# Designing a minibinder against PTS sugar transporter subunit IIB

The target is PTS sugar transporter subunit IIB from Naasia.

Target sequence: MARVLIVCVAGVSGTFLARRIRALDAELQPVVVPLDSVPEEAAHCDAVLVAPQLAERLDSVRILVGEAPVGLLPPTAFGADGASAAVAQARELLAAASYRGTPIPETKE

Starting binder sequence: PNAIDQTLEQIESAIKRVPDPIKKREFKRILRGFRIEAAILRRMVAEARRDPGSARMLRILEMDLPFLGENMKEFLDEVRAAIN

The predicted pose of the binder on its target:
């Protein structure tokens, strides 16, 4: 299972998004956090999705998170159809992190 | 009153009819969360309307209030199902 932080302004919309994400993809473990909790939660996450309301804080979130991949959710994220886009984005972030983070045995040029 | 406030009142009234006290307590906690988020989003919209540089943010925030309303209606259905 991949642990995906959903960084929100307040937790209720994110909670409903998280319910929808779990219904679409059982391999994802969405965790809804407010921005203030990101430093504590980031050490335990595989990817981070930032709510569109926090677009201006995206760089700050990247600094706080460090190595985990971070994406900005689309403006429609909290609507009924937003979970499909959130799942696709999470999968892309996780795939990109796995590819880049996979060490190549021996030397490769 | 607007659609969000009307839906919040419907949720509150439905919670009063929930017989299971454990579920009732949890539903009250979620309703409080909706009230807090609605207040935050309304304040952010008001602030964004006063700042000409915030037009893109304002569009996002104005979408969020209807989405919050949709999630409230989904929750109201959940509460009503728990009455029976």
């Amino acid at each position: 299972m991949a642990r995906v932080l959903i960084v929100c302004v307040a937790g209720v919309s994110g909670t409903f998004l998280a319910r929808r994400i779990r219904a679409l993809d059982a391999e994802l473990q969405p965790v809804v956090v407010p921005l203030d909790s990101v430093p504590e939660e980031a050490a335990h996450c595989d990817a981070v999705l930032v709510a569109p309301q926090l677009a201006e804080r995206l760089d700050s979130v990247r600094i706080l998170v460090g190595e985990a991949p971070v994406g900005l959710l689309p403006p429609t994220a909290f609507g009924a159809d937003g979970a499909s886009a959130a799942v696709a984005q999470a999968r892309e972030l996780l795939a990109a992190a796995s590819y880049r983070g996979t060490p190549i045995p021996e030397t490769k040029e | 009153p607007n659609a969000i406030d009307q839906t919040l009142e419907q949720i509150e009234s439905a919670i009063k009819r929930v017989p299971d006290p454990i579920k009732k307590r949890e539903f009250k906690r979620i309703l409080r969360g909706f009230r807090i988020e609605a207040a935050i989003l309304r304040r952010m919209v008001a602030e964004a309307r006063r700042d000409p540089g915030s037009a893109r943010m304002l569009r996002i925030l104005e979408m969020d209030l209807p989405f919050l309303g949709e999630n409230m209606k989904e929750f109201l259905d959940e509460v009503r199902a728990a009455i029976n």

All structures and binding effects described here are computed predictions, and none has been measured.

## 1. M57L, I60T and F67N

The first candidate carries M57L, I60T and F67N, and in silico it underperforms the starting design, which remains the baseline. In that design, binder Phe67 rests against the target's Thr76, Phe78 and Gly79. Asn67 keeps the latter two contacts and hydrogen-bonds to the backbone of target Pro75, but offers much less nonpolar surface. Binder Leu57 loses touch with target Gln53, while Thr60 keeps the isoleucine's partners. Lost packing is a plausible cause, though no single mutation can be blamed.

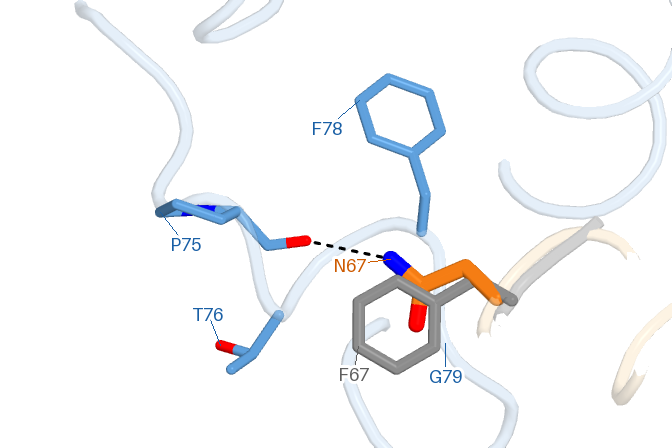
F67N beside target Pro75, Thr76, Phe78 and Gly79, with the old side chain in gray, the new one in orange and target residues in blue. Only one of the repeated predictions is pictured each time, with dashes for its possible hydrogen bonds; the text goes by what most predictions agree on, which may be fewer bonds.

## 2. N71L

On its own, N71L underperforms the baseline in silico. Binder Asn71 lies against target Phe16 and hydrogen-bonds to both Arg20 and the backbone of Phe78. Leucine touches target Ser13 and Phe16, but its hydrocarbon side chain can make neither bond. The polar links appear to be worth more than the added packing.

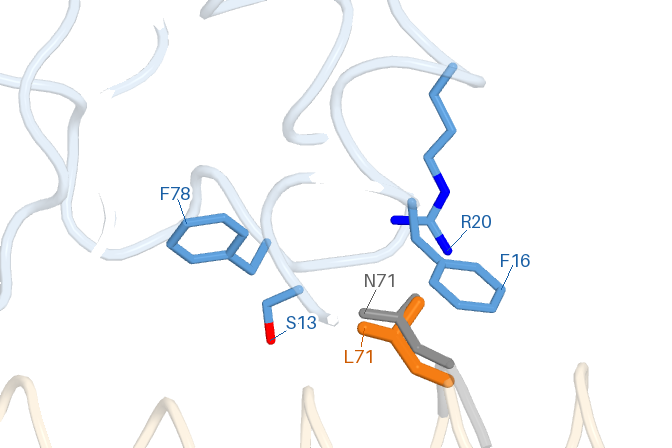
N71L with target Ser13, Phe16, Arg20 and Phe78.

## 3. L61Y, L68R and N71F

Combining L61Y, L68R and N71F gives a candidate that underperforms in silico. Binder Phe71 spreads across target Ser13, Phe16, Leu17, Arg20 and Phe78. Binder Arg68 hydrogen-bonds to target Ser13 and Gln53, where leucine only grazed Ser13, and Tyr61 keeps the contact with Gln53. Despite this broader interface, both hydrogen bonds of binder Asn71 are gone. Their loss, or the cost of partly burying a charged arginine, may outweigh the gains.

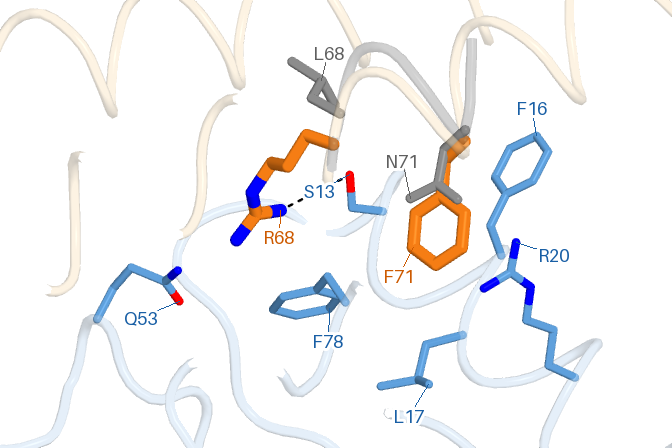
N71F and L68R among target Ser13, Phe16, Leu17, Arg20, Gln53 and Phe78.

## 4. M57A, F67W and E78S

With M57A, F67W and E78S, the design underperforms in silico by a wide margin. It cannot be placed reliably on the target, so only the old contacts offer clues. Alanine shortens the side chain that met target Gln53, serine removes the charge that paired with target Arg19, and tryptophan may be too bulky for the target patch at Thr76, Phe78 and Gly79. Any of these could contribute.

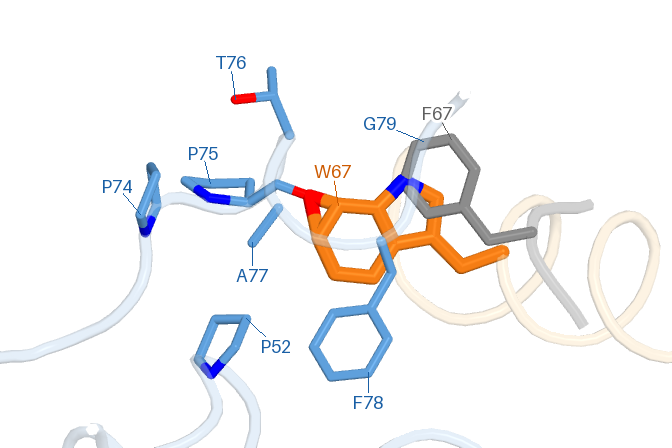
F67W near target Pro52 and the stretch from Pro74 to Gly79.

## 5. E74L

The single mutation E74L underperforms the baseline in silico. Binder Glu74 leans on target Phe16 and forms a salt bridge, a pairing of opposite charges, with target Arg20. Uncharged leucine keeps neither interaction and merely brushes the arginine. An acidic side chain seems the better partner for this basic part of the target.

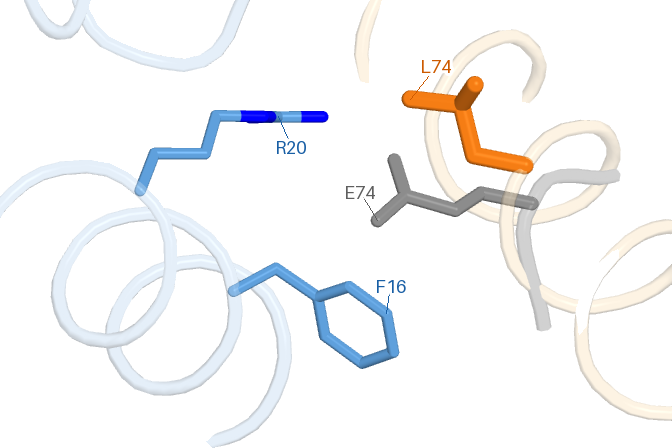
E74L next to target Phe16 and Arg20.

## 6. I40M and M72A

Together, I40M and M72A outperform the baseline in silico by a large margin, and both are carried forward. Binder Ile40 hardly reaches the target loop at Val9 and Ala10, whereas the longer, flexible methionine settles against both residues. Binder position 72 has no consistent target contact before or after, so any effect there is probably indirect. Meanwhile, binder Met44 and Leu61 lose their packing with target Val9 and Gln53, respectively. Better coverage of the loop is a tempting explanation, but the two mutations are not tested separately.

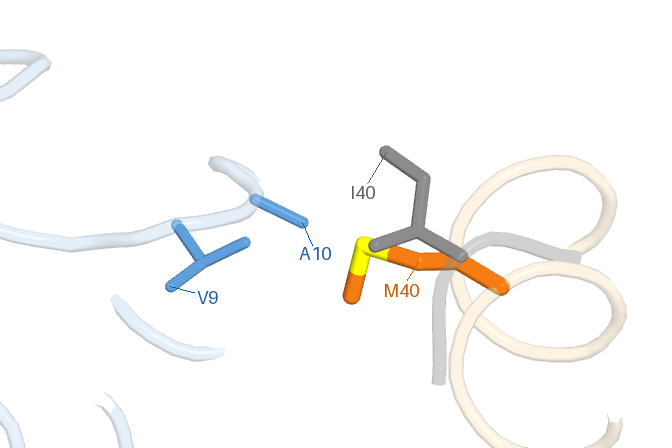
I40M beside target Val9 and Ala10.

## 7. D64L

D64L outperforms the baseline in silico and is kept. Binder Asp64 touches and hydrogen-bonds to target Gln53, while leucine gives up that bond and nestles among target Pro52, Pro75 and Phe78. These nonpolar rings offer little compensation to a carboxylate pulled away from water, so a neutral side chain probably suits them better. Binder Ile60 and Phe67 also come into contact with target Pro75.

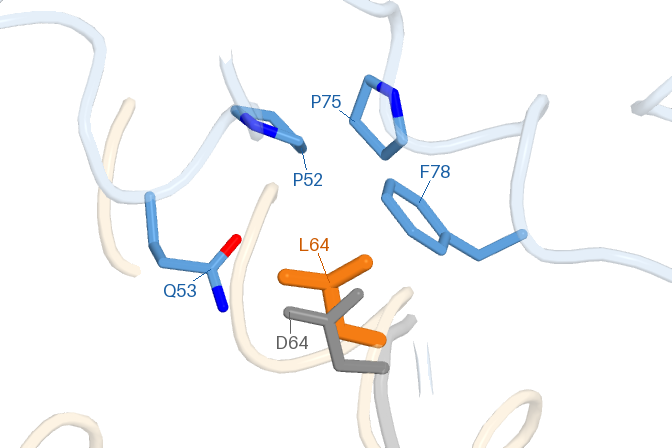
D64L with target Pro52, Gln53, Pro75 and Phe78.

## 8. E37Q, F67R and E78D

This candidate introduces E37Q, F67R and E78D, and it underperforms in silico. Binder Glu37 hydrogen-bonds to the backbone of target Val12 and Ser13 and to the Ser13 side chain. Glutamine, with one accepting oxygen fewer, loses the Val12 bond. Binder Arg67 loses the contact with target Pro75 and brings charge to a largely nonpolar patch. Binder Asp78 preserves the salt bridge to target Arg19, which makes the other two mutations the likelier causes.

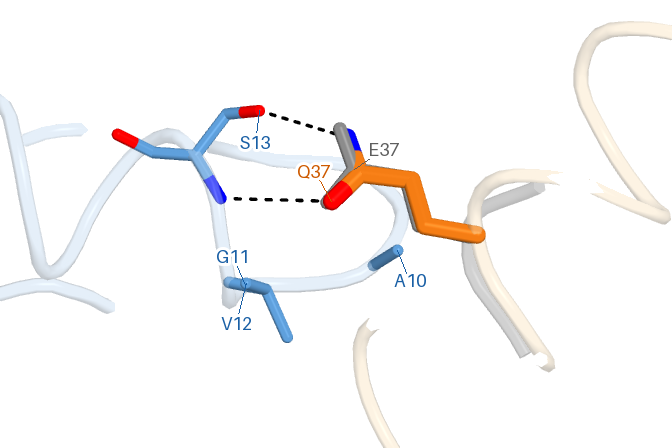
E37Q alongside target Ala10, Gly11, Val12 and Ser13.

## 9. M40L, V45I and L61Y

The set M40L, V45I and L61Y outperforms in silico, and this candidate becomes the baseline. Binder Tyr61 lies against target Gln53, which Leu61 by now only skims. Binder Leu40 meets target Val9 just as methionine does in the preceding design, and position 45 makes no lasting target contact with either side chain. The tyrosine's longer reach may explain the gain, although an effect of Ile45 within the binder cannot be excluded. L61Y also appears in candidate 3, a reminder that a group's outcome need not apply to each member.

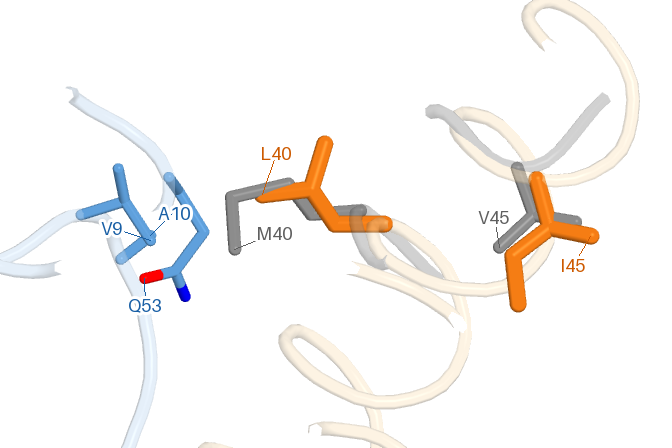
M40L and V45I with target Val9, Ala10 and Gln53.

## 10. L40M

Restoring methionine through L40M leaves performance about level in silico, so the baseline keeps Leu40. Both side chains contact target Val9 and seem interchangeable here. This points to V45I, L61Y or both as the source of the previous gain.

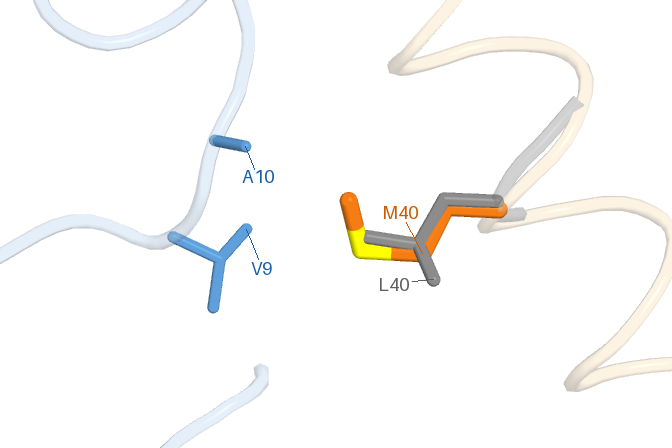
L40M near target Val9 and Ala10.

## 11. F34K

F34K alone underperforms severely in silico. Binder Phe34 covers target Val12 and Phe16, and with lysine in its place no dependable bound arrangement emerges. Exchanging a broad aromatic face for a flexible, charged chain probably removes a central hydrophobic anchor.

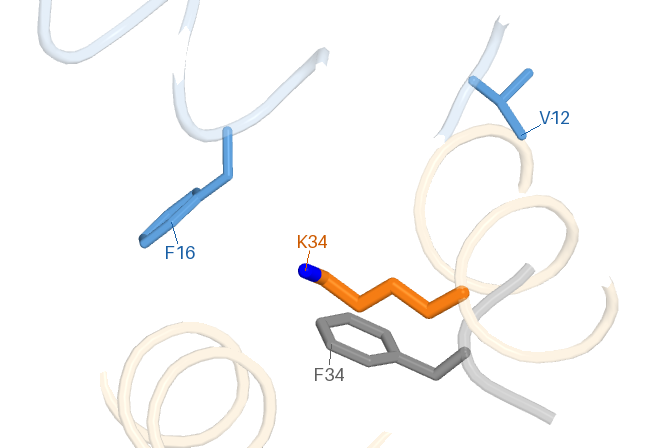
F34K with target Val12 and Phe16.

## 12. L64Q

The L64Q candidate roughly matches the baseline in silico and is not adopted. Binder Leu64 touches target Pro52, Gln53, Pro75 and Phe78. Glutamine retains only the packing with Gln53 but adds a hydrogen bond to the Pro75 backbone. Since a neutral polar residue does about as well as leucine, the gain from D64L may owe more to removing a charge than to adding hydrophobic surface.

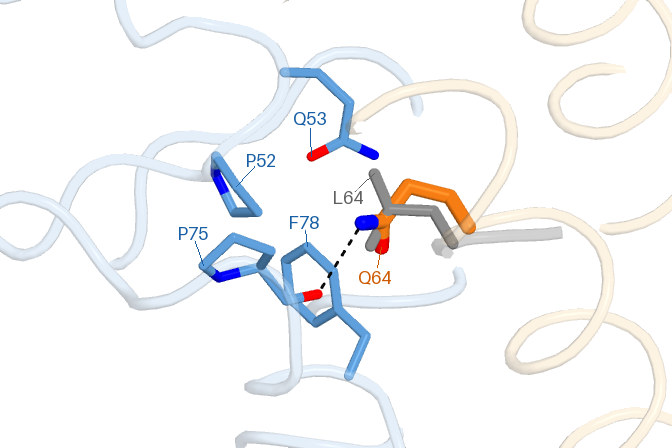
L64Q among target Pro52, Gln53, Pro75 and Phe78.

## 13. E37K, E74S and E78Y

A candidate bearing E37K, E74S and E78Y greatly underperforms in silico. Its position on the target is too uncertain to read new contacts from. In the baseline, binder Glu37 hydrogen-bonds to target Val12 and Ser13, while binder Glu74 and Glu78 pair with target Arg20 and Arg19. Lysine cannot accept hydrogen bonds as glutamate does, and neither serine nor tyrosine supplies a negative charge. Losing these polar anchors together probably explains the size of the drop.

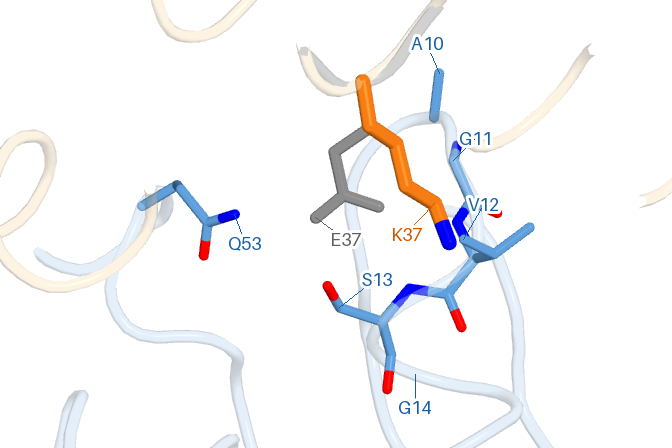
E37K, with the variant overlaid on the earlier design's pose, beside target Ala10 through Gly14 and Gln53.

## 14. L68H, E70L and F75L

L68H, E70L and F75L jointly underperform the baseline in silico. Binder Glu70 hydrogen-bonds to the backbone of target Ala80, which a leucine side chain cannot do. Binder Phe75 rests on target Phe16, which the smaller Leu75 scarcely reaches. His68, like the leucine it replaces, stays at the fringe of the interface. The two weakened contacts are the likeliest costs, and a new salt bridge from binder Glu74 to target Arg19 does not rescue the design.

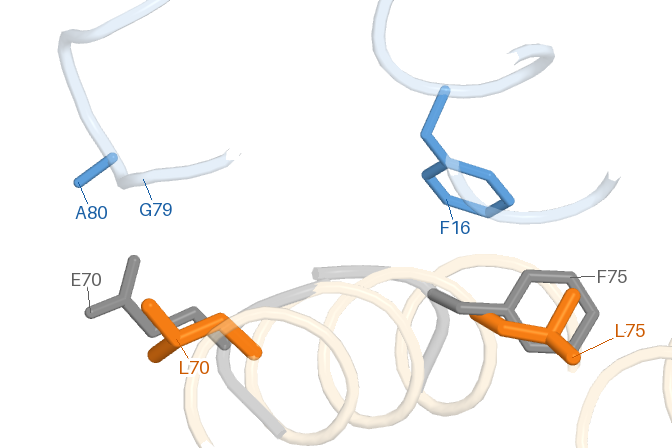
E70L and F75L with target Phe16, Gly79 and Ala80.

## 15. I60T

I60T makes little difference in silico, and Ile60 stays in the baseline. Threonine has a similar branched shape and keeps the contacts with target Pro52 and Pro75. This tolerance hints that M57L or F67N accounts for the outcome of candidate 1, although the surrounding design has since changed.

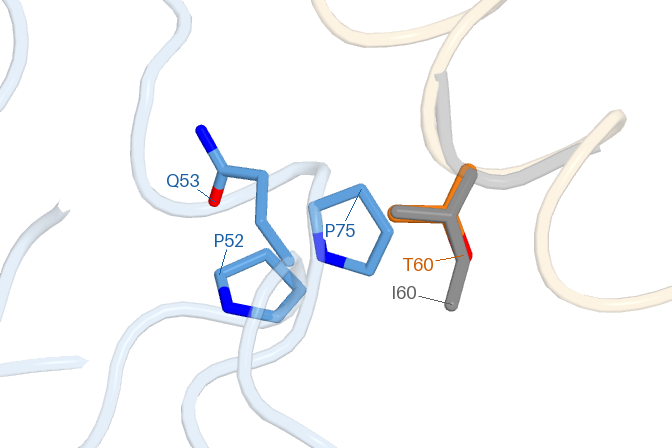
I60T beside target Pro52, Gln53 and Pro75.

## 16. L68F and F75R

Pairing L68F with F75R makes the design underperform sharply in silico. Binder Arg75 still lies against target Phe16, but it puts a positive charge close to target Arg19 and Arg20. Binder Phe68 makes only glancing contact with the target, much like leucine before it. Charge repulsion is the most direct explanation, though the larger ring at position 68 could also disturb the binder's own packing.

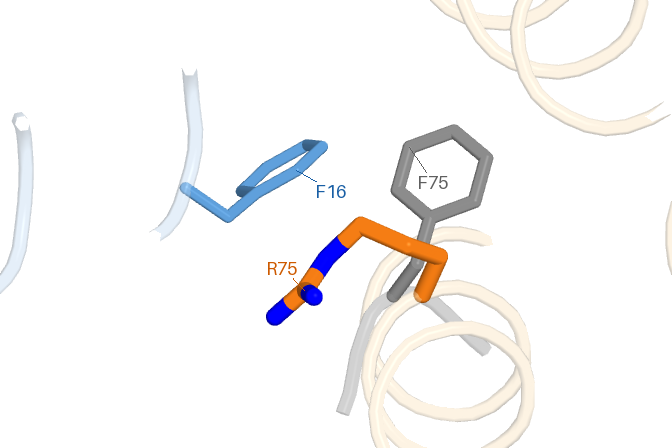
F75R next to target Phe16.

## 17. I30D, F34V and N71L

When I30D, F34V and N71L come together, the candidate underperforms heavily in silico. Binder Ile30 and Phe34 both press against target Phe16, and neither replacement keeps that contact. Binder Val34 retains only target Val12, which Asp30 just grazes. Binder Leu71 touches target Val12, Ser13 and Phe16 but again forfeits the asparagine's hydrogen bonds. Uncovering target Phe16 probably compounds the penalty seen with N71L alone.

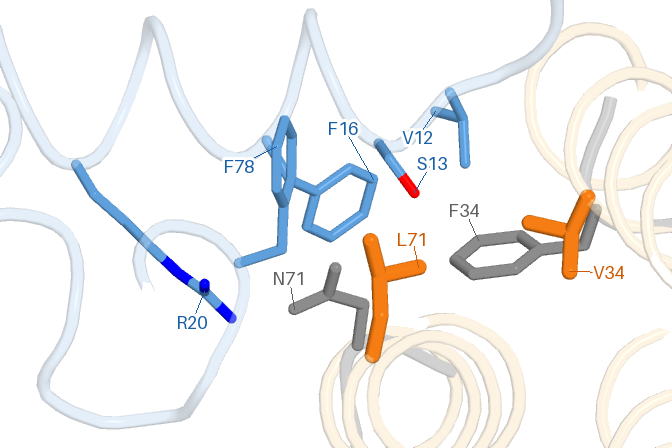
N71L and F34V among target Val12, Ser13, Phe16, Arg20 and Phe78.

## 18. L68A

With L68A, the design performs on a par with the baseline in silico, and the mutation is not retained. Binder Leu68 has only faint contact with target Val12 and Ser13, so there is apparently little to lose by trimming it. Alanine still brushes target Ser13, to which binder Asn71 gains a hydrogen bond.

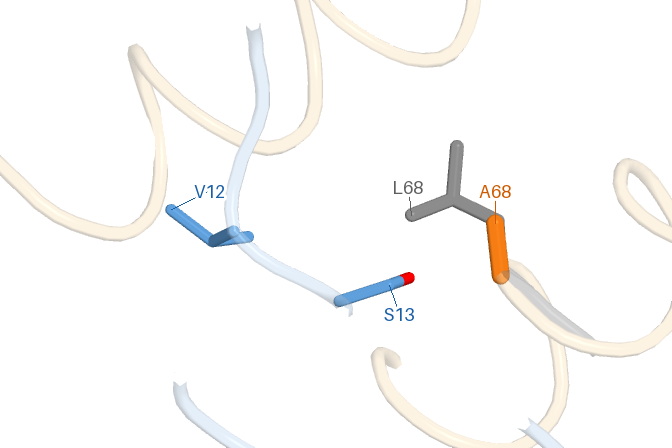
L68A with target Val12 and Ser13.

## The final design and what the target wants

The best design overall is candidate 9, which far outperforms the start in silico and has a confidently predicted interface. It differs from the start by I40L, V45I, L61Y, D64L and M72A.

Final binder sequence: PNAIDQTLEQIESAIKRVPDPIKKREFKRILRGFRIEAALLRRMIAEARRDPGSARMLRIYEMLLPFLGENAKEFLDEVRAAIN

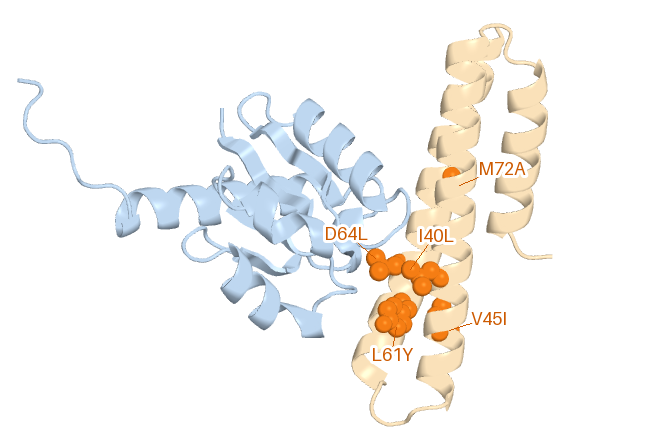
The whole final complex, with the target in pale blue, the binder in pale orange and side chains that differ from the start as orange spheres.

The predictions favor hydrophobic cover over target Val12 and Phe16, supplied by Ile30 and Phe34 on the binder's second helix and Phe75 on its third. The evidence is most direct for Phe34. Binder Phe67 covers another patch, from target Pro75 to Gly79. Every candidate that replaces it underperforms, though always with other mutations present.

Around this packing, the predictions favor specific polar partners: binder Glu37 for target Val12 and Ser13, binder Asn71 for target Arg20 and the Phe78 backbone, and acidic residues at binder positions 74 and 78 for target Arg20 and Arg19. Binder Glu70 may help through the backbone of target Ala80.

Other binder positions allow some choice. Leucine or methionine serves at 40, neutral leucine or glutamine at 64, isoleucine or threonine at 60, and leucine or alanine at 68. Tyr61, Ile45 and Ala72 belong to favored combinations, but their individual contributions are unresolved.

The predictions argue against charge at binder position 34, aspartate at 64, positive charge beside the target's arginines, and exchanging the polar interactions of binder Asn71 or Glu74 for hydrophobic bulk.